Designing a minibinder against ribosomal protein bS6

A lone tryptophan sits on the beta sheet of the target, small ribosomal subunit protein bS6, in a site that mixes hydrophobic and charged side chains. Our starting binder, 91 residues long, lays its third helix across this sheet and its first helix beside a neighbouring loop.

Target sequence: MRPYESIFVLKPDLDEKKVDGQIEKVKEFIEKNGGKVITLEKWGKKKLAYIVKKNRFGIYVFIHFESEPALISNLQRNYKLNEDIIRYMTVLYKESAKKAAPEERASSGLQNAEGVTEAEDDMIEGAL

Starting binder: DSKEQKELHREFRNLRKAYRKYRKNPGSKKARKNYRKAKRRFAKALKRFMREDMGMDTKKDAKKNYRKYMMLFRFLLQEVKRLVAEEEAQQ

Computed backbone of the complex, before any changes:
Amino acid sequence: MRPYESIFVLKPDLDEKKVDGQIEKVKEFIEKNGGKVITLEKWGKKKLAYIVKKNRFGIYVFIHFESEPALISNLQRNYKLNEDIIRYMTVLYKESAKKAAPEERASSGLQNAEGVTEAEDDMIEGAL
Amino acid sequence: DSKEQKELHREFRNLRKAYRKYRKNPGSKKARKNYRKAKRRFAKALKRFMREDMGMDTKKDAKKNYRKYMMLFRFLLQEVKRLVAEEEAQQ
Repeated sequence: MRPYESIFVLKPDLDEKKVDGQIEKVKEFIEKNGGKVITLEKWGKKKLAYIVKKNRFGIYVFIHFESEPALISNLQRNYKLNEDIIRYMTVLYKESAKKAAPEERASSGLQNAEGVTEAEDDMIEGAL
Repeated sequence: DSKEQKELHREFRNLRKAYRKYRKNPGSKKARKNYRKAKRRFAKALKRFMREDMGMDTKKDAKKNYRKYMMLFRFLLQEVKRLVAEEEAQQ
């Protein structure tokens, strides 16, 4: 079992019952396939940075769960086939993360680049 | 549209342009540097937008809001790359 984070974005025109139904479907998919939902958070309807499939808004749902790695490809496929989900992403959950190789970057001189964290720095400075 | 929303849209467009140029010439030091700068500017704009328009201050409730910021930044960066790849496929 490994920890994961997932975000999925629902169409903005879904009413509350449909939103809750979609959320329940995702939870059930994870649990039925041996995963464990730890937290789920509705971020609400948010204006998008650009138009996504003719939508300026989306209903953002954030989910933290544990599962075997094999579940992830099936979850991503489940998202892809869902007409009400317009975008999605799933990544490993990082607790500010031992893997993010801590204070070595902080002491290297790049840390004086305005106090960003190593994970943020990796996305800005890292390989493309 | 708020000031922060307009700034975010502007920096998203700038990031797309910089990534597009980098994709066309990945060996260019200038293109790489400009793409890195665009990512940094976009990250700052996203933090401001999240604080002012979404109520998600990365300094308050830092663990939760910083994690949301990082997830959203990664998500939107993936979207920039997907949009540019779609442009390239139309050529």

All structures and outcomes here are computed predictions, not measurements, and real binding may differ. Each mutant is compared with the parent, the best design so far, and every mutation is in the binder.

1. Problem: What happens when L8Y replaces a leucine in helix 1 with tyrosine? Solution: The mutation is expected to help, and the mutant becomes the parent. Leu8 only grazes the target's Ala49, whereas Tyr8 rests against it, and the binder shifts. The larger ring probably covers this loop residue more fully.

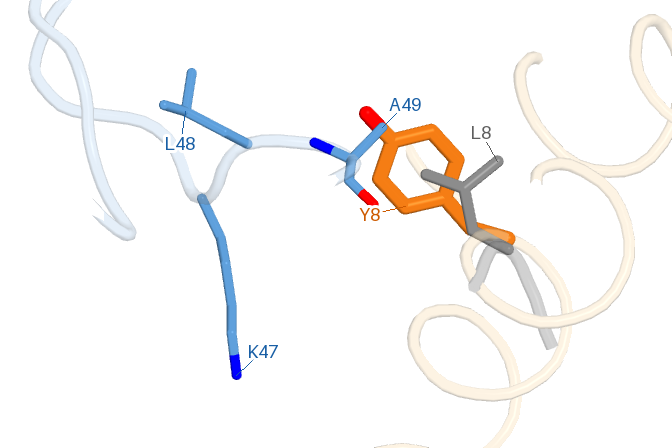
L8Y is shown with the old side chain in gray, the new one in orange, and target residues Lys47, Leu48 and Ala49 in blue. In every panel, a dashed line is a polar contact in that particular model; the description keeps to bonds found in a majority of the models.

2. Problem: R82K exchanges one positive residue for another in helix 3. How does it fare? Solution: This mutant is a poorer predicted binder. Arg82 hydrogen-bonds to the target's Tyr50, although it lies near the like charge of target Arg87. The binder moves, and Lys82 finds no lasting partner. Losing the hydrogen bond seems to outweigh any relief from repulsion.

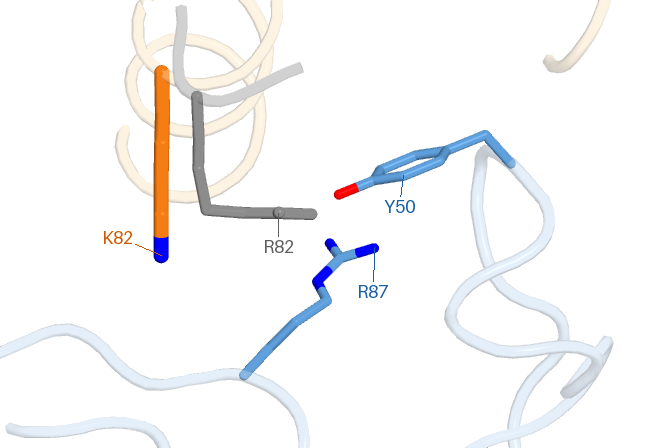
R82K is shown with target residues Tyr50 and Arg87.

3. Problem: What does F75M, a flexible chain for an aromatic ring, do in helix 3? Solution: It is expected to hurt. Phe75 lies against Ile7, Val9, Arg87, Tyr88 and Met89 of the target's sheet. Met75 keeps all of these except Val9, suggesting that the broad, rigid ring fills this patch better.

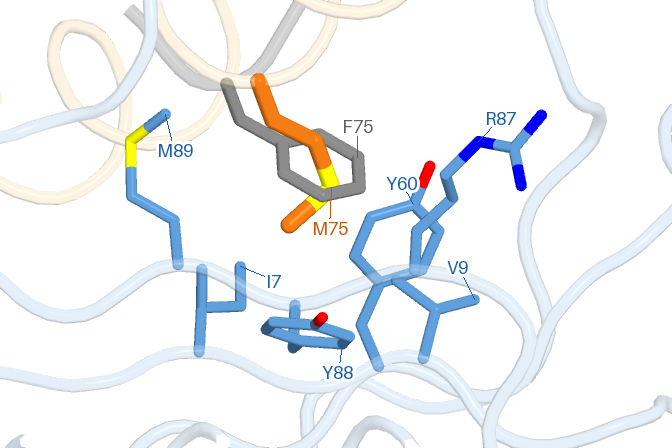
F75M is shown with target residues Ile7, Val9, Tyr60, Arg87, Tyr88 and Met89.

4. Problem: Q5Y puts a tyrosine early in helix 1. What follows? Solution: Predicted binding is about the same, so Gln5 stays. Both residues lean on the target's Lys47, and tyrosine adds a hydrogen bond to the backbone of target Leu48. As the binder shifts, its Asp1 gains a salt bridge to target Arg56, but its His9 loses packing against Lys47 and Ala49. Such gains and losses may cancel.

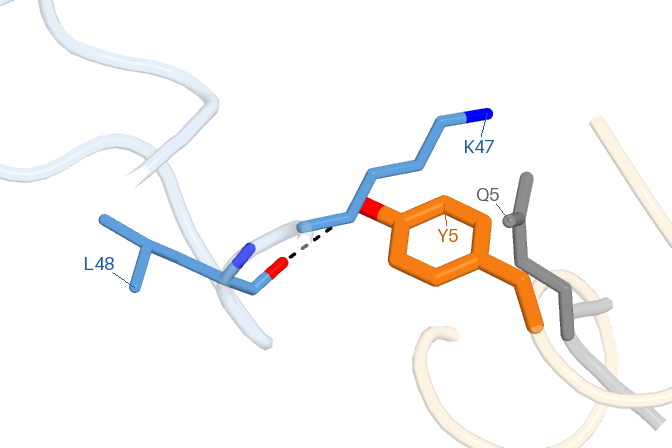
Q5Y appears beside target residues Lys47 and Leu48.

5. Problem: And if Y35L turns a tyrosine in helix 2 into leucine? Solution: The prediction is essentially unchanged, and the parent stands. Neither side chain holds a steady contact with the target. The binder shifts, and its Tyr19 and Arg36 meet the target's C-terminal stretch, with no apparent benefit.

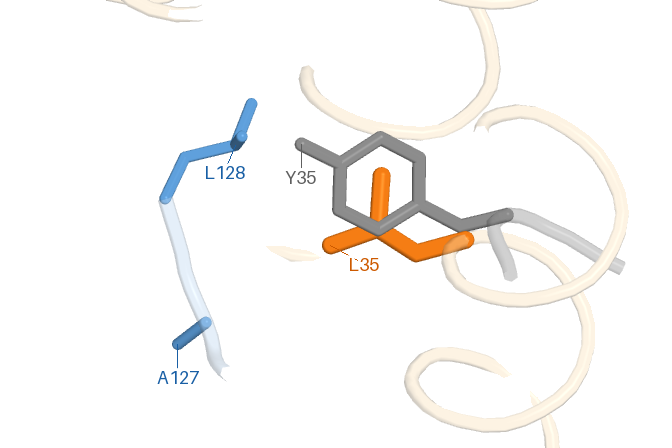
Y35L appears with target residues Ala127 and Leu128.

6. Problem: E79K reverses a charge in helix 3. What should we expect? Solution: A poorer predicted binder results. Glu79 forms a salt bridge with the target's Arg87 and both touches and hydrogen-bonds to its Tyr50. The mutant docks differently, with Lys79 against target Tyr93 and bonded to the backbone of target Pro3. A positive charge is presumably unwelcome beside Arg87.

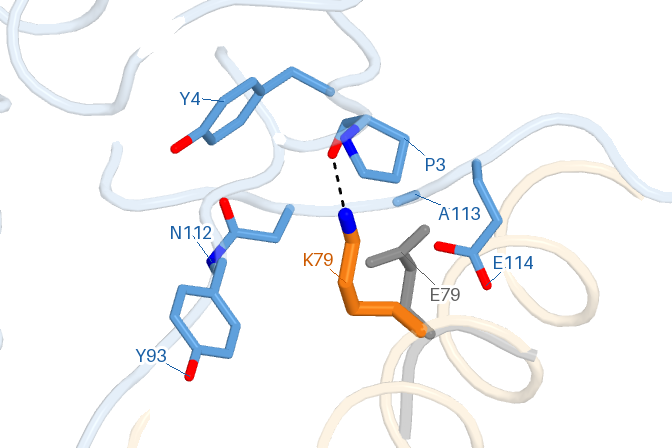
E79K is shown with target residues including Pro3, Tyr4 and Tyr93, the old binder overlaid on the new placement.

7. Problem: What comes of A85E, which adds an acid late in helix 3? Solution: It makes little predicted difference and is not kept. Neither alanine nor glutamate engages the target here. Elsewhere, the binder's Arg36 gains contacts, including a salt bridge to target Glu125, without changing the outcome.

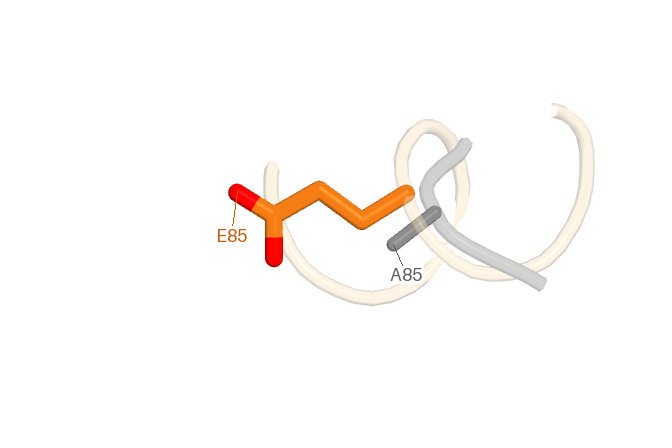
A85E is shown with no target residue near enough to draw.

8. Problem: K68L trades a charge in helix 3 for a hydrophobic side chain. Which way does it go? Solution: The trade is expected to hurt. Lys68 makes a salt bridge with the target's Glu41 while lying against its tryptophan, Trp43. Leu68 touches both, and target Phe62 too, but cannot pair with a charge. The binder shifts, and its Arg67 loses a hydrogen bond to the target's backbone. Extra packing apparently cannot replace these polar links.

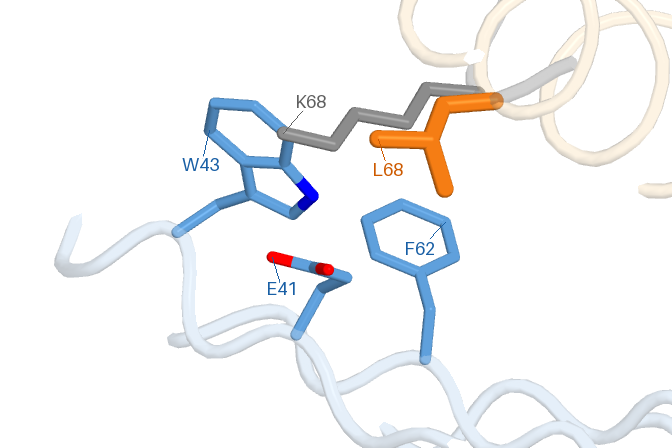
K68L is shown with target residues Glu41, Trp43 and Phe62.

9. Problem: What if K81A trims a lysine in helix 3 to alanine? Solution: The mutant is predicted to bind about as well as the parent, which remains in place. Lys81 has no regular target partner, and after a shift of the binder Ala81 merely brushes target Leu128. The position seems to contribute little.

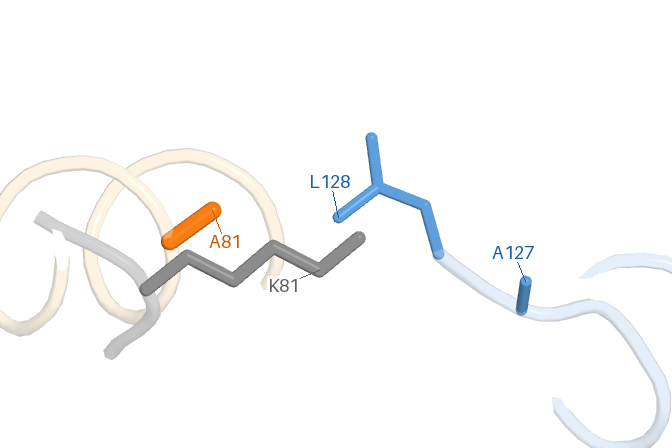
K81A appears with target residues Ala127 and Leu128.

10. Problem: K68R puts arginine in place of a helix 3 lysine. How does it compare? Solution: This is a far better predicted binder, and it becomes the parent, carrying L8Y with it. Arg68 has the same partners as Lys68, bridging to the target's Glu41 and resting on its Trp43, so the contacts alone do not explain the gain. Plausibly the flat guanidinium group pairs better with the carboxylate and stacks better on the ring, a dual role that leucine cannot play.

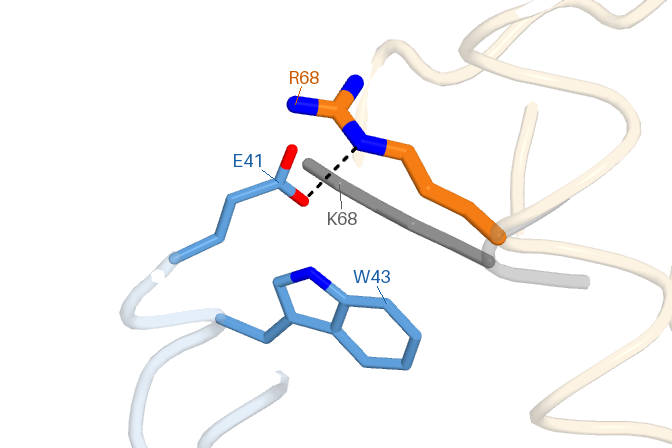
K68R is shown with target residues Glu41 and Trp43.

11. Problem: What does arginine do in place of a helix 3 glutamate, as E79R? Solution: It is expected to hurt greatly. The links from Glu79 to the target's Tyr50 and Arg87 vanish, and the binder takes up a different position, where Arg79 pairs with target Glu5 and meets Pro3, Val91 and Tyr93. Lysine and arginine both displace the binder, which suggests that the original arrangement depends on an acid here.

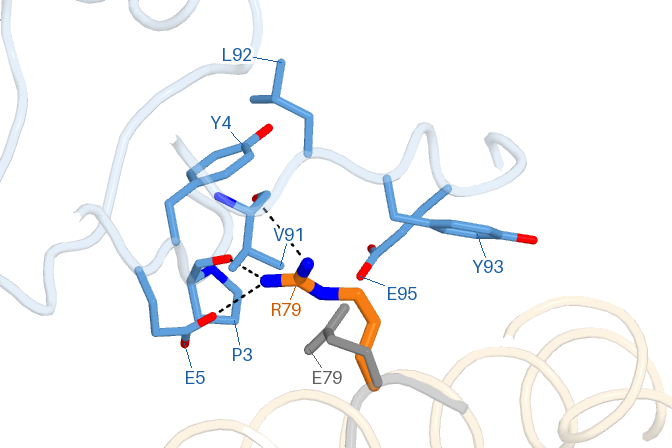
E79R is shown with target residues including Pro3, Glu5, Val91 and Tyr93, the old binder overlaid on the new placement.

12. Problem: K59F places an aromatic ring in the loop before helix 3. With what result? Solution: The mutant is a far poorer predicted binder. Neither residue makes a lasting target contact, so direct interactions offer no explanation. Among mixed changes elsewhere, the binder's nearby Met56 leaves target Trp43, hinting that the loop is disturbed.

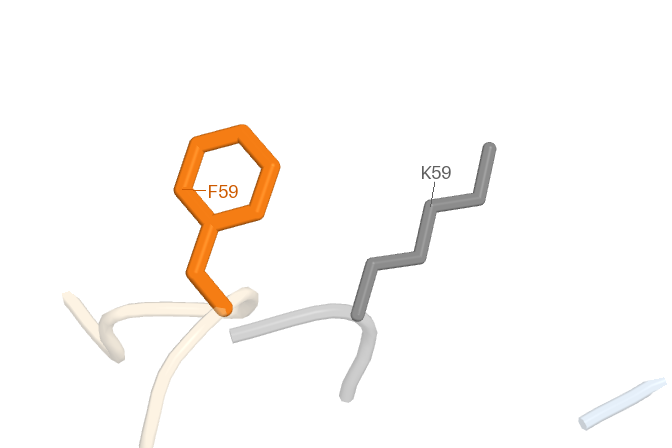
K59F is shown with the old binder overlaid on the new placement and no target residue near enough to draw.

13. Problem: How does R67E, a switch from positive to negative in helix 3, turn out? Solution: We get a much poorer predicted binder. Arg67 forms a salt bridge with the target's Glu5, lies against its Tyr93 and hydrogen-bonds to the backbone of its Lys94. Glu67 makes a hydrogen bond to Tyr93 but faces Glu5 with a like charge. Turning attraction into repulsion is the likely cost.

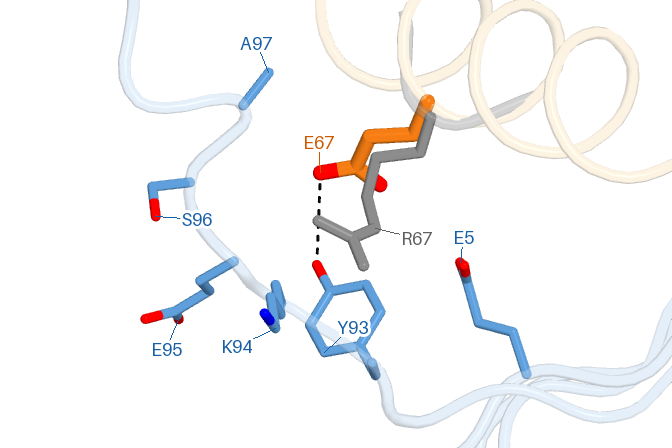
R67E is shown with target residues including Glu5, Tyr93 and Lys94.

14. Problem: What about L77Y, leucine to tyrosine in helix 3? Solution: No real change is predicted, and Leu77 stays. Neither side chain settles against the target, so the ring seems to have nothing to cover. The binder shifts and its Gln78 parts from target Met89, at no evident cost.

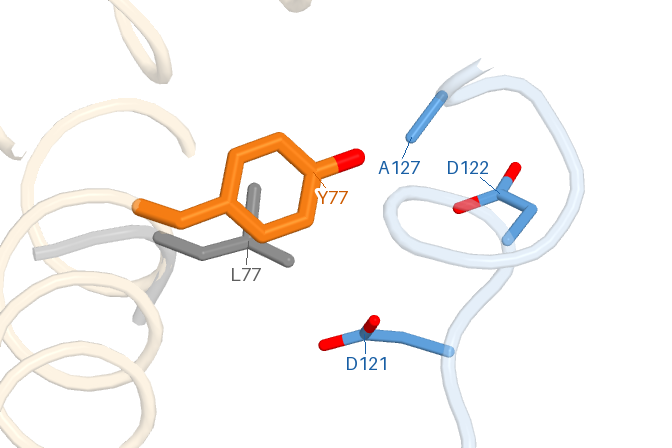
L77Y appears with target residues Asp121, Asp122 and Ala127.

15. Problem: A62D introduces an acid near the start of helix 3. What is the effect? Solution: The mutation is expected to hurt considerably. Ala62 lightly touches the target's Lys99, yet Asp62 forms no salt bridge or other steady contact. The binder shifts, and its Phe75 loses touch with target Tyr60. The local contacts hardly explain so large a change, though aspartate may unsettle the helix.

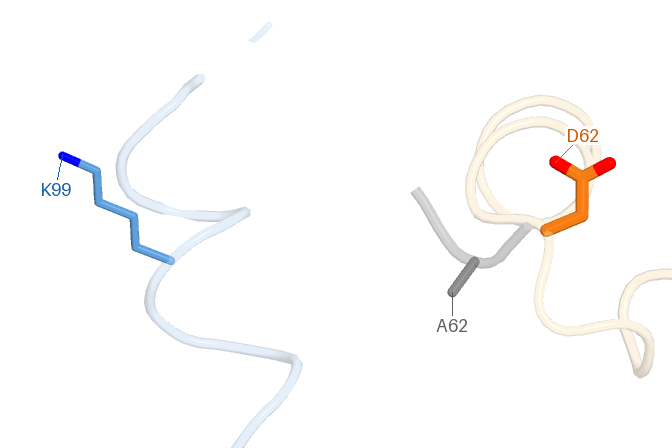
A62D is shown with target residue Lys99.

16. Problem: What happens when H9L makes a helix 1 position hydrophobic? Solution: The result is a poorer predicted binder. Leu9 sits against the target's Lys47 and Ala49, as His9 does, but cannot make histidine's hydrogen bond to the Lys47 backbone. That bond is probably the difference.

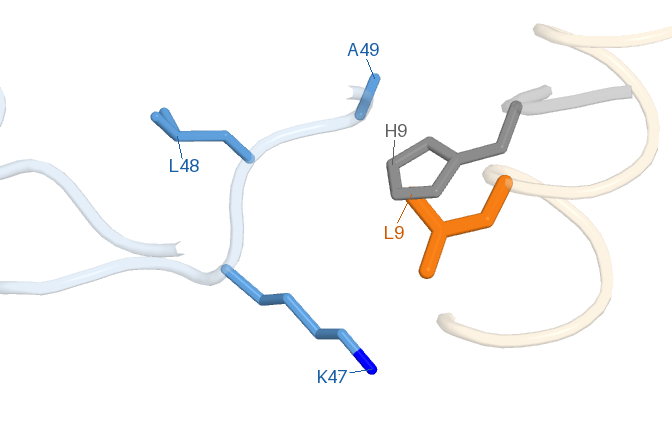
H9L is shown with target residues Lys47, Leu48 and Ala49.

17. Problem: T58V swaps a hydroxyl for a methyl group in the loop before helix 3. What does that do? Solution: It is expected to hurt. Thr58 only skims the target's Lys99, and Val58 has no persistent contact. That small loss explains little, and the hydroxyl may instead help shape the binder's own loop.

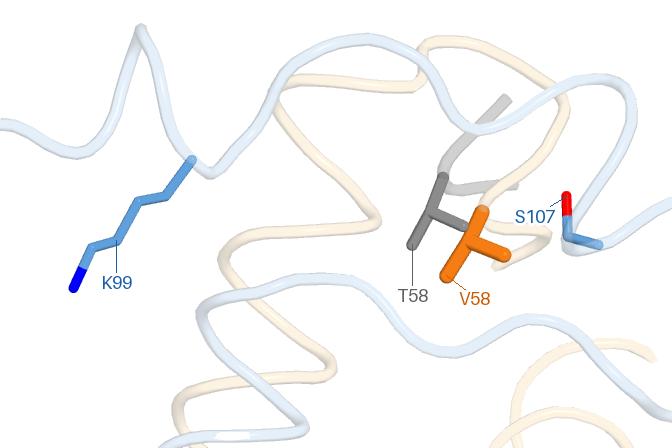
T58V appears with target residues Lys99 and Ser107.

18. Problem: How does R74F, phenylalanine for arginine in helix 3, fare? Solution: It gives a far poorer predicted binder. Both side chains lie against the target's Met89, so this contact does not account for the drop. The binder does shift, and perhaps the rigid ring fits less easily, or the lost charge matters near the target's acidic tail.

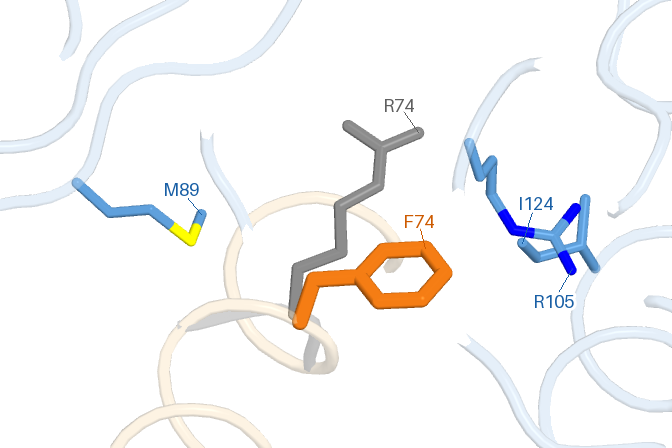
R74F is shown with target residues Met89, Arg105 and Ile124, the old binder overlaid on the new placement.

The best design overall carries L8Y and K68R. It is a far better predicted binder than the start, and its interface is modelled with confidence.

Final binder: DSKEQKEYHREFRNLRKAYRKYRKNPGSKKARKNYRKAKRRFAKALKRFMREDMGMDTKKDAKKNYRRYMMLFRFLLQEVKRLVAEEEAQQ

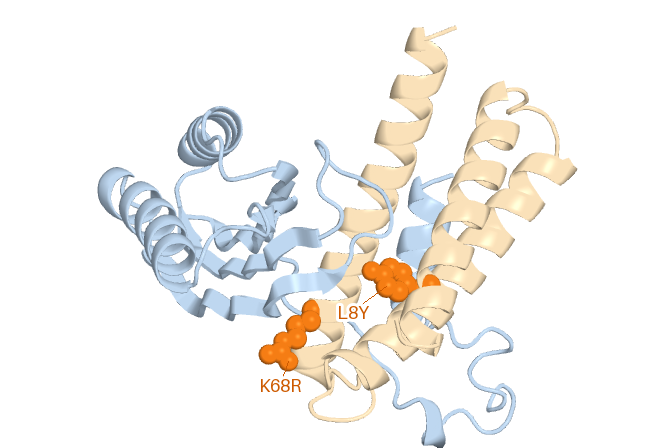
The final complex is shown with the target in pale blue, the binder in pale orange, and the L8Y and K68R side chains as orange spheres.

What, then, does this target want? The predictions favor a helix with a hydrophobic face on the sheet, supplied here by the binder's Met71, Leu72 and Phe75, with phenylalanine preferred to methionine at 75. Around that face they favor matched charges: binder Arg67 for target Glu5, binder Glu79 for target Arg87 and Tyr50, and binder Arg68, much preferred to lysine, for target Glu41 and Trp43.

Along the target's stretch from Lys47 to Tyr50, the predictions favor the hydrogen-bonding side chain of binder His9, tyrosine over leucine at binder position 8, and arginine over lysine at 82. The reasons for the last two are less secure, since neither the Tyr8 packing nor the Arg82 hydrogen bond persists in the final model.

They disfavor reversing the binder's charge at 67 or 79, and putting leucine at 9 or 68 or phenylalanine at 74. They also favor keeping the binder's Thr58, Lys59 and Ala62, even though these scarcely meet the target. Extra contacts with the target's C-terminal tail come with no clear predicted gain.